User: The target is the Bacterial toxin 50 domain-containing protein from Pseudomonadota, possibly just one domain of it. Its sequence is: MGTGGVSTQTGTVVYSPNVSQQKQMRHIQGTVLANKSYLNSLDDAQNVLDAYNSGNHRLISENAKQSTVVIEVKGITGRYINTGNPNGLPDVNKPTNIFMIQSSGSPKILPVNPNKGRQ
The starting binder, a minibinder of 64 residues, is: MSKRERLMKKFIKIAKEYLKNPELKYFVYNNYGSNYGELKTDEDLKDFLESAEYAKEEFKKLKQ

Predicted starting complex, target first:
Amino acid sequence: MGTGGVSTQTGTVVYSPNVSQQKQMRHIQGTVLANKSYLNSLDDAQNVLDAYNSGNHRLISENAKQSTVVIEVKGITGRYINTGNPNGLPDVNKPTNIFMIQSSGSPKILPVNPNKGRQ
Amino acid sequence: MSKRERLMKKFIKIAKEYLKNPELKYFVYNNYGSNYGELKTDEDLKDFLESAEYAKEEFKKLKQ
Repeated sequence: MGTGGVSTQTGTVVYSPNVSQQKQMRHIQGTVLANKSYLNSLDDAQNVLDAYNSGNHRLISENAKQSTVVIEVKGITGRYINTGNPNGLPDVNKPTNIFMIQSSGSPKILPVNPNKGRQ
Repeated sequence: MSKRERLMKKFIKIAKEYLKNPELKYFVYNNYGSNYGELKTDEDLKDFLESAEYAKEEFKKLKQ
């Protein structure tokens, strides 16, 4: 961890520098499957990963054993979709700046509930 | 055991946990519902399971 850098903290998970295009297309507008969260473009997904790898993000949580982080990246907006909720919760489709990054060797970016950014 | 069968065993385990602990199910679905969608392919199932395991650990921290 560097001192005096731009970022205040980054997670301990180290991701490959490039988003897995094959995985990511499942979460991109125009190619996403119905009812899944998505980003507008592969470029947006790559910019989220770059923001994490360069420390230009806010770390919300991390599980290194699962190779997973949850971060906020201001300036990049995806859509959080939550439908078919088995507990009777209302369907949700709203903008989010909160993203989960998974799989250290073949990363993908998943928009998640913006409520995780509260704090 | 095939990849599909291995993933299904993990899914069944989590489904049993949700039956025993509906609050966990609610927490996972409410926070990470983007992976809940239709689980038609092995990759859909894998995405769900990764998010569910992450969320379960997060839930444990909240319950202490």
What does the site look like?

Expert: It mixes three surfaces. The target's K23, R26, H27, K36, K108 and K116 make much of it basic. M100, L110, V70, V112 and L89 offer greasy patches, and S61, N63, Q66, N82 and N85 are polar. The starting binder's modelled pose is too uncertain for its contacts to be read. Structures and binding effects here are all computed estimates, and no experiment has tested them.

User: Start with Y32Q+E53K, in the binder's second and third helices.

Expert: This variant is predicted to be harmless, with no real change, so the template stays. Neither pose is dependable, so the contacts cannot say why an aromatic ring and an acid can both be replaced here.

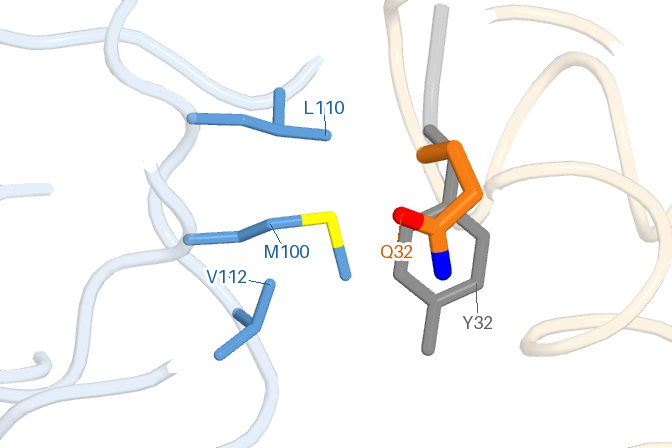
Close-up of Y32Q, with the old side chain in gray, the new one in orange and the target's M100, L110 and V112 in blue. These views use one predicted model apiece and draw its polar contacts as dashes; the text goes by what most predictions agree on, which may be fewer bonds.

User: Next is E57A, in helix 3, which swaps an acid for a small, neutral side chain.

Expert: Again the predicted effect is neutral, and the template is unchanged. The substitution is tested alone, so the model sees little need for the acid at 57, though no reliable contacts show what it does.

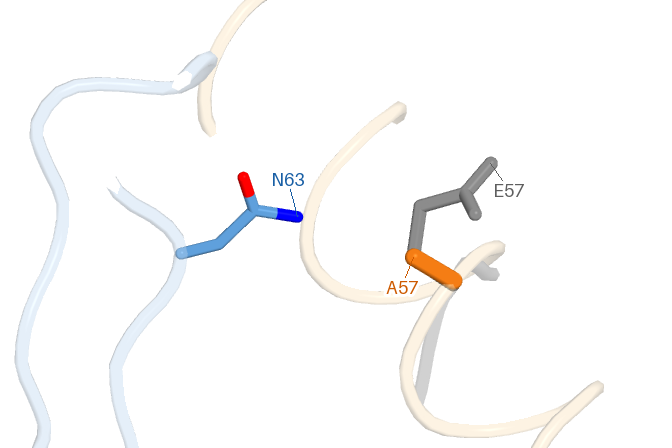
Close-up of E57A beside the target's N63.

User: And E58K, one position along?

Expert: E58K is expected to hurt, and the template keeps E58. The poses remain too uncertain to name a lost contact. One possible reason is charge: a lysine may suit this basic site less well than a glutamate.

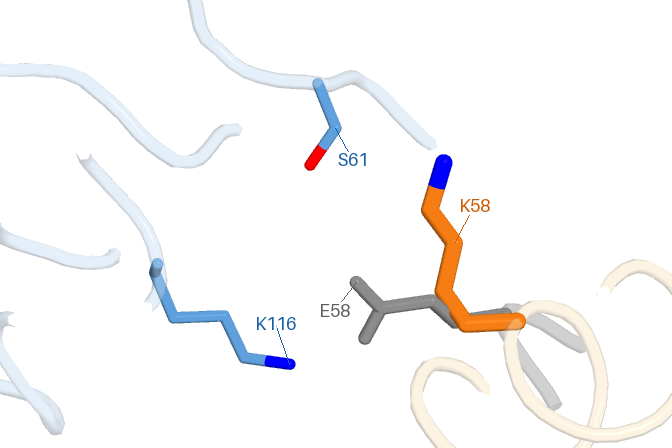
Close-up of E58K, with the target's S61 and K116.

User: Now S34Q, in the loop after helix 2.

Expert: The modelled interface improves, and S34Q joins the template. S34 had no contacts that could be trusted, whereas Q34 rests against the target's S37 and L110. The longer side chain probably helps by reaching them.

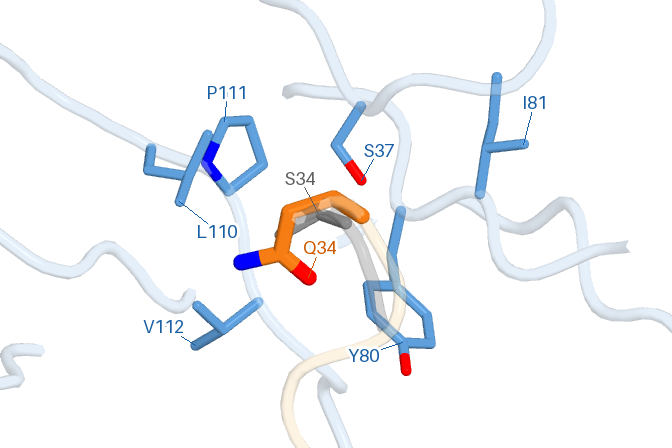
Close-up of S34Q, with the target's S37, Y80, I81, L110, P111 and V112.

User: From there, try Q34H+D44K+E50L. The last two are in helix 3.

Expert: The combination is predicted to destabilize the complex, so it is dropped. In the template, Q34 touches S37 and L110, D44 forms a salt bridge with the target's R26, and E50 forms one with K108 plus a backbone hydrogen bond to Q102. The variant's own contacts are unclear. Losing two acids near basic residues is a likely cause, but the three substitutions cannot be separated.

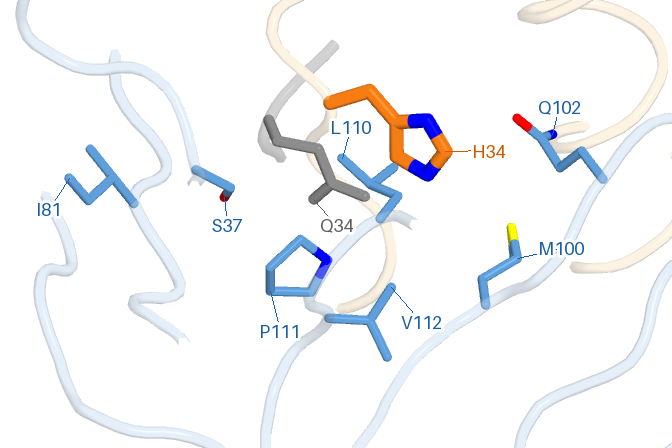
Close-up of Q34H, with the target's S37, I81, M100, Q102, L110, P111 and V112.

User: What about Y32W, one aromatic for another?

Expert: It is predicted to be harmful, and Y32 stays. In the template, Y32 lies against the target's M100, V112 and K116 and hydrogen-bonds to K116. No reliable pose shows where W32 goes, but tryptophan is bulkier and lacks tyrosine's hydroxyl, so fit, the hydrogen bond or both may suffer.

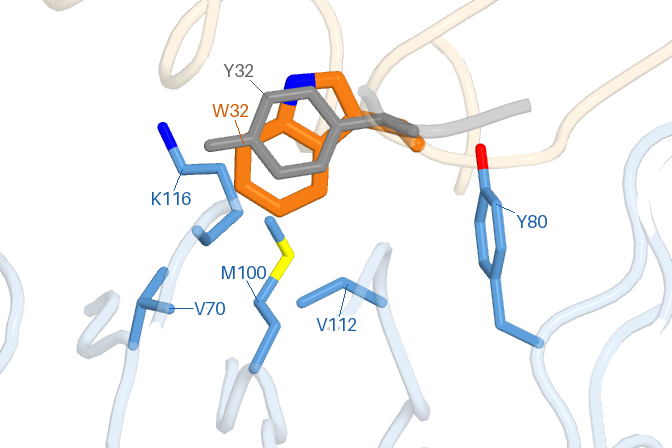
Close-up of Y32W laid onto the earlier design's pose, with the target's V70, Y80, M100, V112 and K116.

User: Then Y29V+Y54K, one in helix 2 and one in helix 3.

Expert: The modelled interface deteriorates badly, and the template is kept. Y29 packs against the target's P86 and makes a backbone hydrogen bond to N82. Y54 hydrogen-bonds to S61 and covers N63, Q66, T68, V70 and M100. The variant has no dependable pose. A charged lysine is probably a poor replacement for a ring over V70 and M100, though Y29V may share the blame.

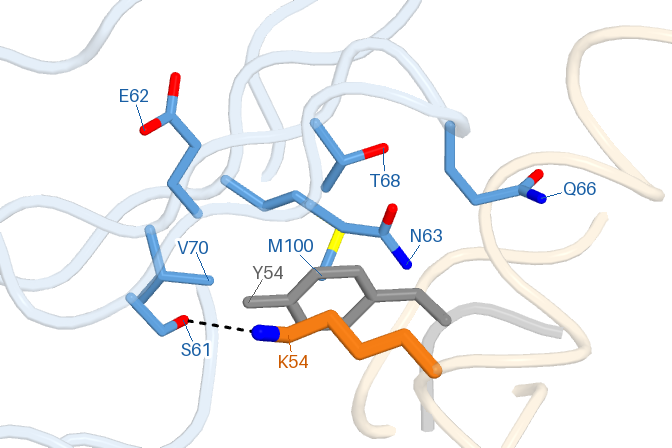
Close-up of Y54K, with the target's S61, E62, N63, Q66, T68, V70 and M100.

User: Y26F+E57D looks milder: a hydroxyl removed in helix 2 and an acid shortened in helix 3.

Expert: Even so, a large predicted loss follows, and neither substitution is carried forward. Y26 packs on the target's L89, while E57 makes only slight contact with N63 and Q66. Those modest contacts do not explain the size of the drop, and the variant's pose is too uncertain to help.

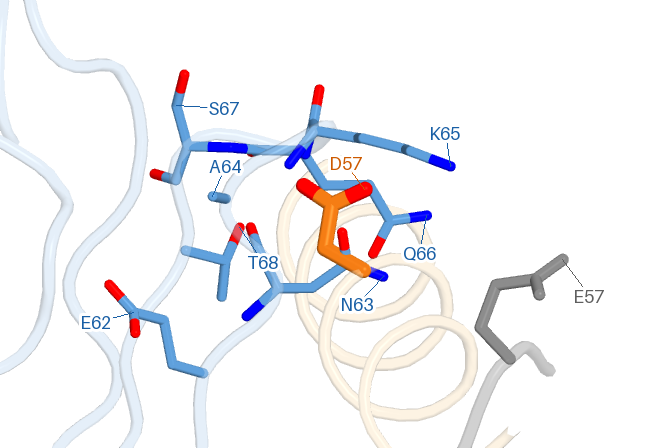
Close-up of E57D laid onto the earlier design's pose, with the target's E62, N63, A64, K65, Q66, S67 and T68.

User: Now N31D+Y36F+D44A, spread over helix 2, the loop and helix 3.

Expert: This one is expected to hurt, and the template stands. N31 packs on K116 and pairs backbone to backbone with N113, Y36 sits against N85, and D44 bridges to R26. D44A removes the charge that R26 pairs with, a plausible part of the loss, but the other two changes cannot be cleared.

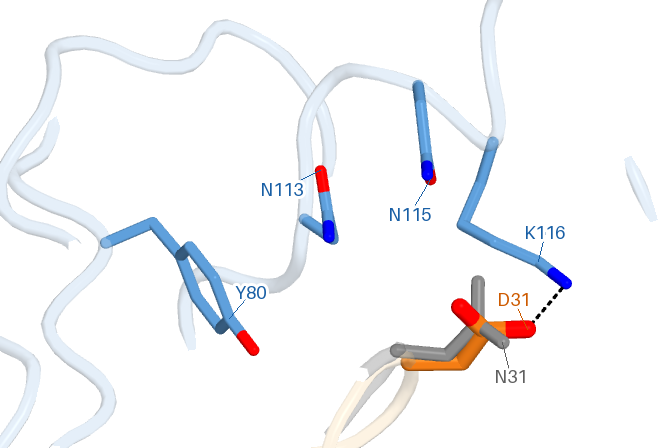
Close-up of N31D, with the target's Y80, N113, N115 and K116.

User: Next comes S51K+Y54F, both in helix 3.

Expert: The pair is predicted to stabilize the complex, and both substitutions enter the template. S51 had only marginal contact with M100, Q102 and L110; K51 now packs on L110. F54 gives up the hydrogen bond to S61 but still covers N63, T68, V70 and M100, and the binder's E58 now hydrogen-bonds to S61. K25's packing on P86 and N30's backbone bond to Y80 disappear. A ring without a hydroxyl may suit the greasy patch, but the pair was tested only together.

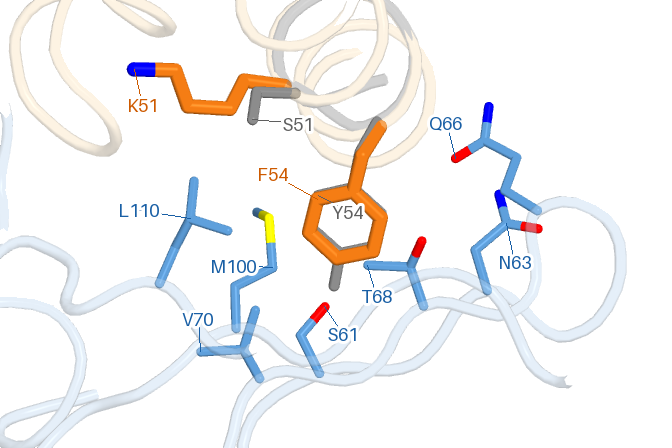
Close-up of Y54F and S51K, with the target's S61, N63, Q66, T68, V70, M100 and L110.

User: Consider K25E+N30D+K51E: two lysines become acids, and an asparagine becomes aspartate.

Expert: The predicted loss is large, and the template does not change. K25 only grazes N87, N30 makes a backbone hydrogen bond to N113, and K51 packs on L110. With no reliable pose for the variant, the cause stays open; a shorter, acidic side chain at 51 may cover L110 less well.

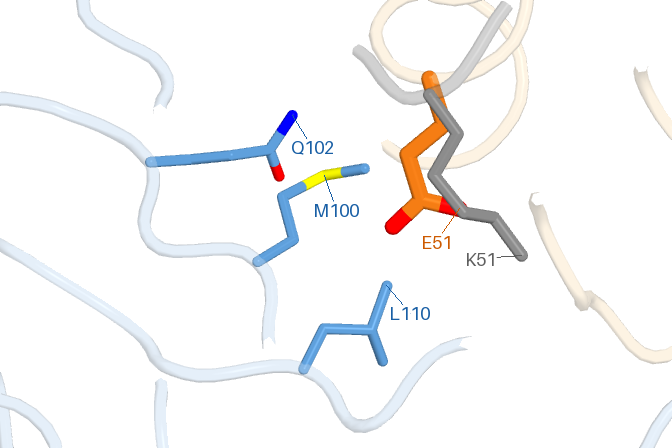
Close-up of K51E, with the target's M100, Q102 and L110.

User: What of G37N+D47E+E53K, one in the loop and two in helix 3?

Expert: The variant is predicted to be helpful and becomes the template. N37 lightly touches G84, where G37 had no steady contact. E47 keeps D47's salt bridge with K108 and loses the one with R26, but adds a hydrogen bond to H27 and packing on L110. K53 keeps its backbone bond to Q66 and also packs on that residue, and F54 gains a backbone bond to Q66. Longer side chains at 47 and 53 may account for the added contact, though no single substitution earns the credit.

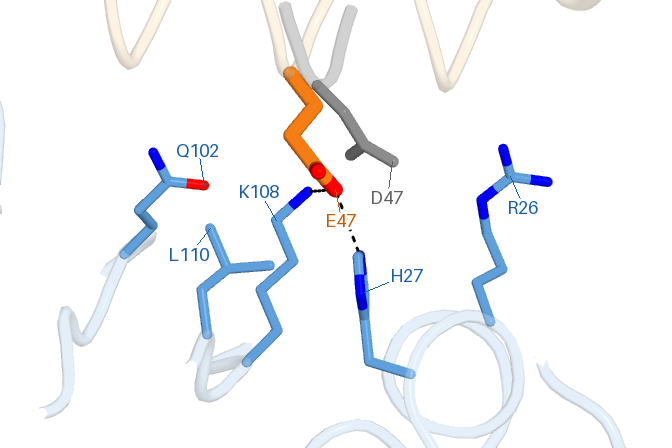
Close-up of D47E, with the target's R26, H27, Q102, K108 and L110.

User: Then Y26V+G33Y+E57Q, across helix 2, the loop and helix 3.

Expert: The modelled interface becomes much worse, and all three are left out. V26 no longer holds L89. Y33 packs on N82 but gives up G33's backbone hydrogen bond to Y80. Q57 retains only faint contact with N63, and N35 loses its bond to the backbone of T83. K25's renewed packing on P86 does not make up for this. Valine's smaller, non-aromatic side chain probably covers L89 poorly.

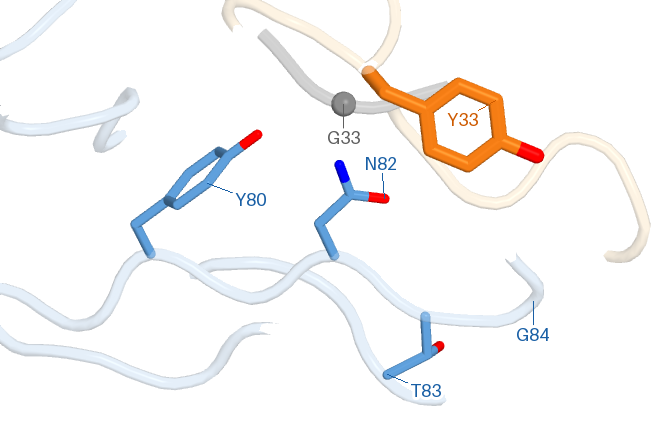
Close-up of G33Y, with the target's Y80, N82, T83 and G84.

User: Try Y32K+E38K, which puts lysines in helix 2 and the loop.

Expert: The pair is predicted to destabilize the complex strongly, so the template holds. Y32 packs on M100, V112 and K116 and hydrogen-bonds to K116; E38 is only lightly in contact with A34, N35 and K36. The new pose is unreliable, but lysines near K116 and K36 would bring like charges together, a probable penalty.

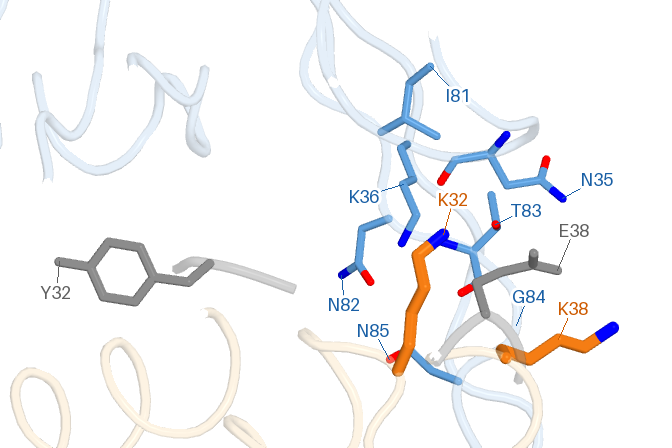
Close-up of Y32K and E38K laid onto the earlier design's pose, with the target's N35, K36, I81, N82, T83, G84 and N85.

User: Now F27Y+N30V+E38D, two in helix 2 and one in the loop.

Expert: A predicted gain, and all three are carried forward. F27 had no steady target contact, while Y27 hydrogen-bonds to K116. V30 keeps the backbone bond to N113 and adds one to Y80. D38 stays at the edge, near N35 and K36, and K51 also reaches M100. Tyrosine's added hydroxyl is the clearest new chemistry, but the three were not tested apart.

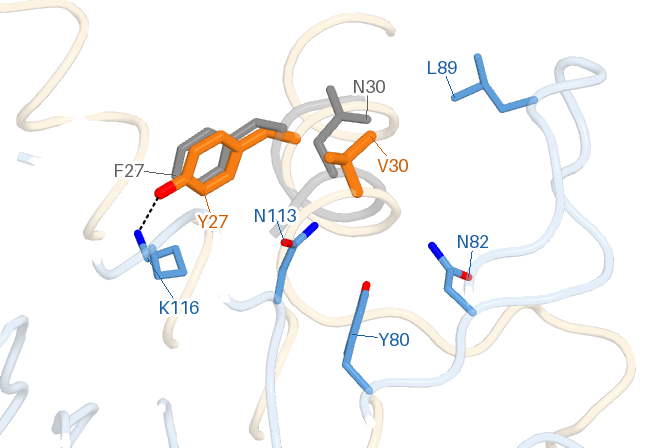
Close-up of N30V and F27Y, with the target's Y80, N82, L89, N113 and K116.

User: M8R is in helix 1. Does it matter?

Expert: It is expected to hurt, so M8 remains. Neither side chain has a steady contact with the target, so the interface offers no explanation.

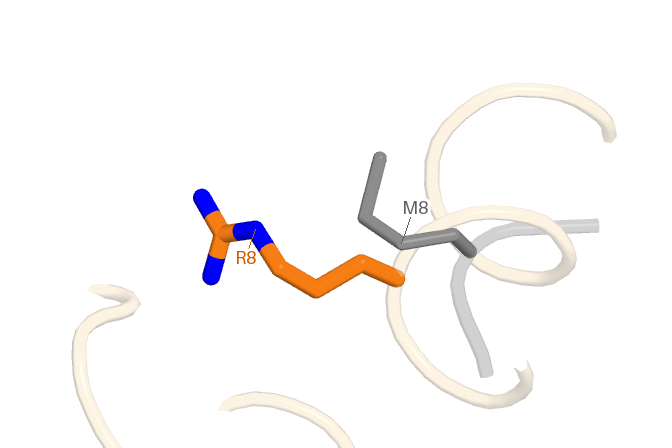
Close-up of M8R, where no target residue is close enough to be drawn.

User: Next, Y29G+N35L+K53Y, in helix 2, the loop and helix 3.

Expert: The predicted loss is severe, and the template is retained. Y29 packs on N82 and N85 and hydrogen-bonds to both; N35 hydrogen-bonds to the backbone of T83 and G84; K53 packs on Q66. The variant has no trustworthy pose. Glycine has no side chain to replace Y29's contacts, and leucine cannot make N35's hydrogen bonds, so either could contribute.

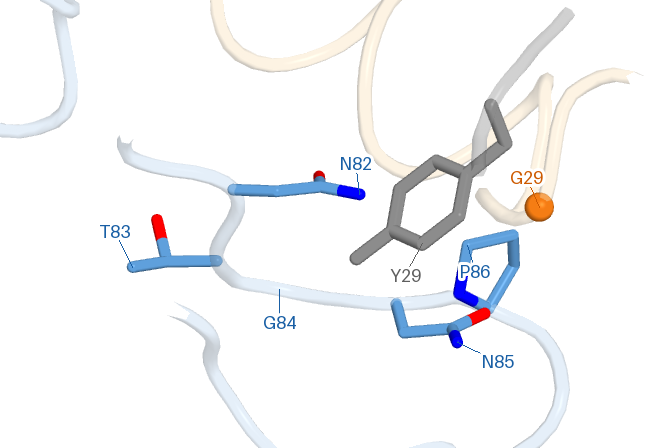
Close-up of Y29G laid onto the earlier design's pose, with the target's N82, T83, G84, N85 and P86.

User: And E43D+E47R+K51L, all in helix 3?

Expert: This is predicted to be very harmful, and the template is unchanged. D43 barely meets R26 and loses E43's salt bridge with K108. R47 puts a positive charge near R26 and K108, where E47 had bridged to K108 and bonded to H27. L51 keeps M100 but loses L110. Y29 gains a bond to N85, while Y32's packing on V70, T41's bond to R26 and D44's bridge to K36 vanish. Charge repulsion at 47 is a likely contributor, not a proven sole cause.

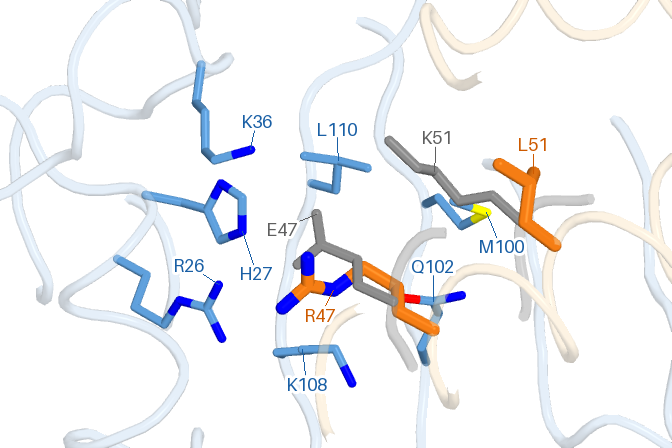
Close-up of E47R and K51L, with the target's R26, H27, K36, M100, Q102, K108 and L110.

User: Which design is best overall?

Expert: The template formed with F27Y+N30V+E38D. It is predicted to be far better than the starting binder, with a confident modelled interface, and it also carries S34Q, G37N, D47E, S51K, E53K and Y54F. Its sequence is: MSKRERLMKKFIKIAKEYLKNPELKYYVYVNYGQNYNDLKTDEDLKEFLEKAKFAKEEFKKLKQ

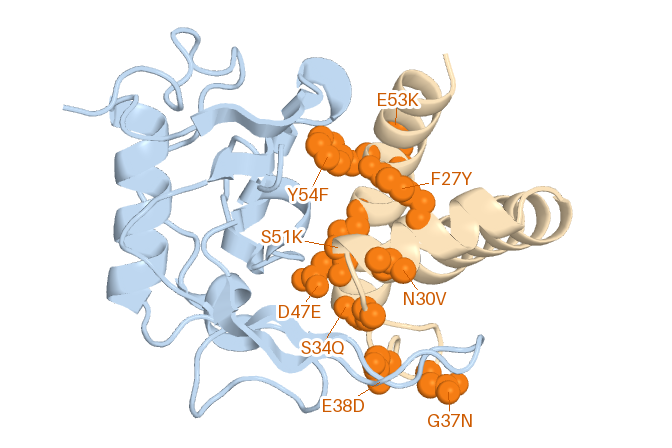
The whole final complex, with the target in pale blue, the binder in pale orange and the side chains that differ from the start as orange spheres.

User: So what does this target want from a binder?

Expert: The predictions favor acids facing its basic patch: E43, D44 and E47 near R26, H27, K36 and K108, and E58 near S61 and K116. E58K hurts on its own; basic replacements at 44 and 47 appear only in losing combinations.

They also favor rings over the greasy surface. F54 covers V70 and M100, and Y32 spans V70, M100, V112 and K116. Y32W alone is harmful, and Y32K fails alongside E38K; Y32Q looked neutral with E53K, but only on the uncertain early model. Y26 on L89 and Y29 at N82 and N85 also look worth keeping, although their replacements were never tested alone.

Around these, Y27 offers a hydrogen bond to K116, N35 bonds to the T83–G84 backbone, and V30, N31 and G33 supply backbone bonds. Long lysines suit 51, against M100 and L110, and 53, against Q66. S34Q helps by itself, even though its early contacts are not among the main ones in the final model. Position 57 tolerates alanine.

What to avoid is extra positive charge facing the lysines and arginine, and small or charged side chains in place of the key rings. M8R is a reminder that a position away from the interface can still matter in the predictions, for reasons the contacts do not show.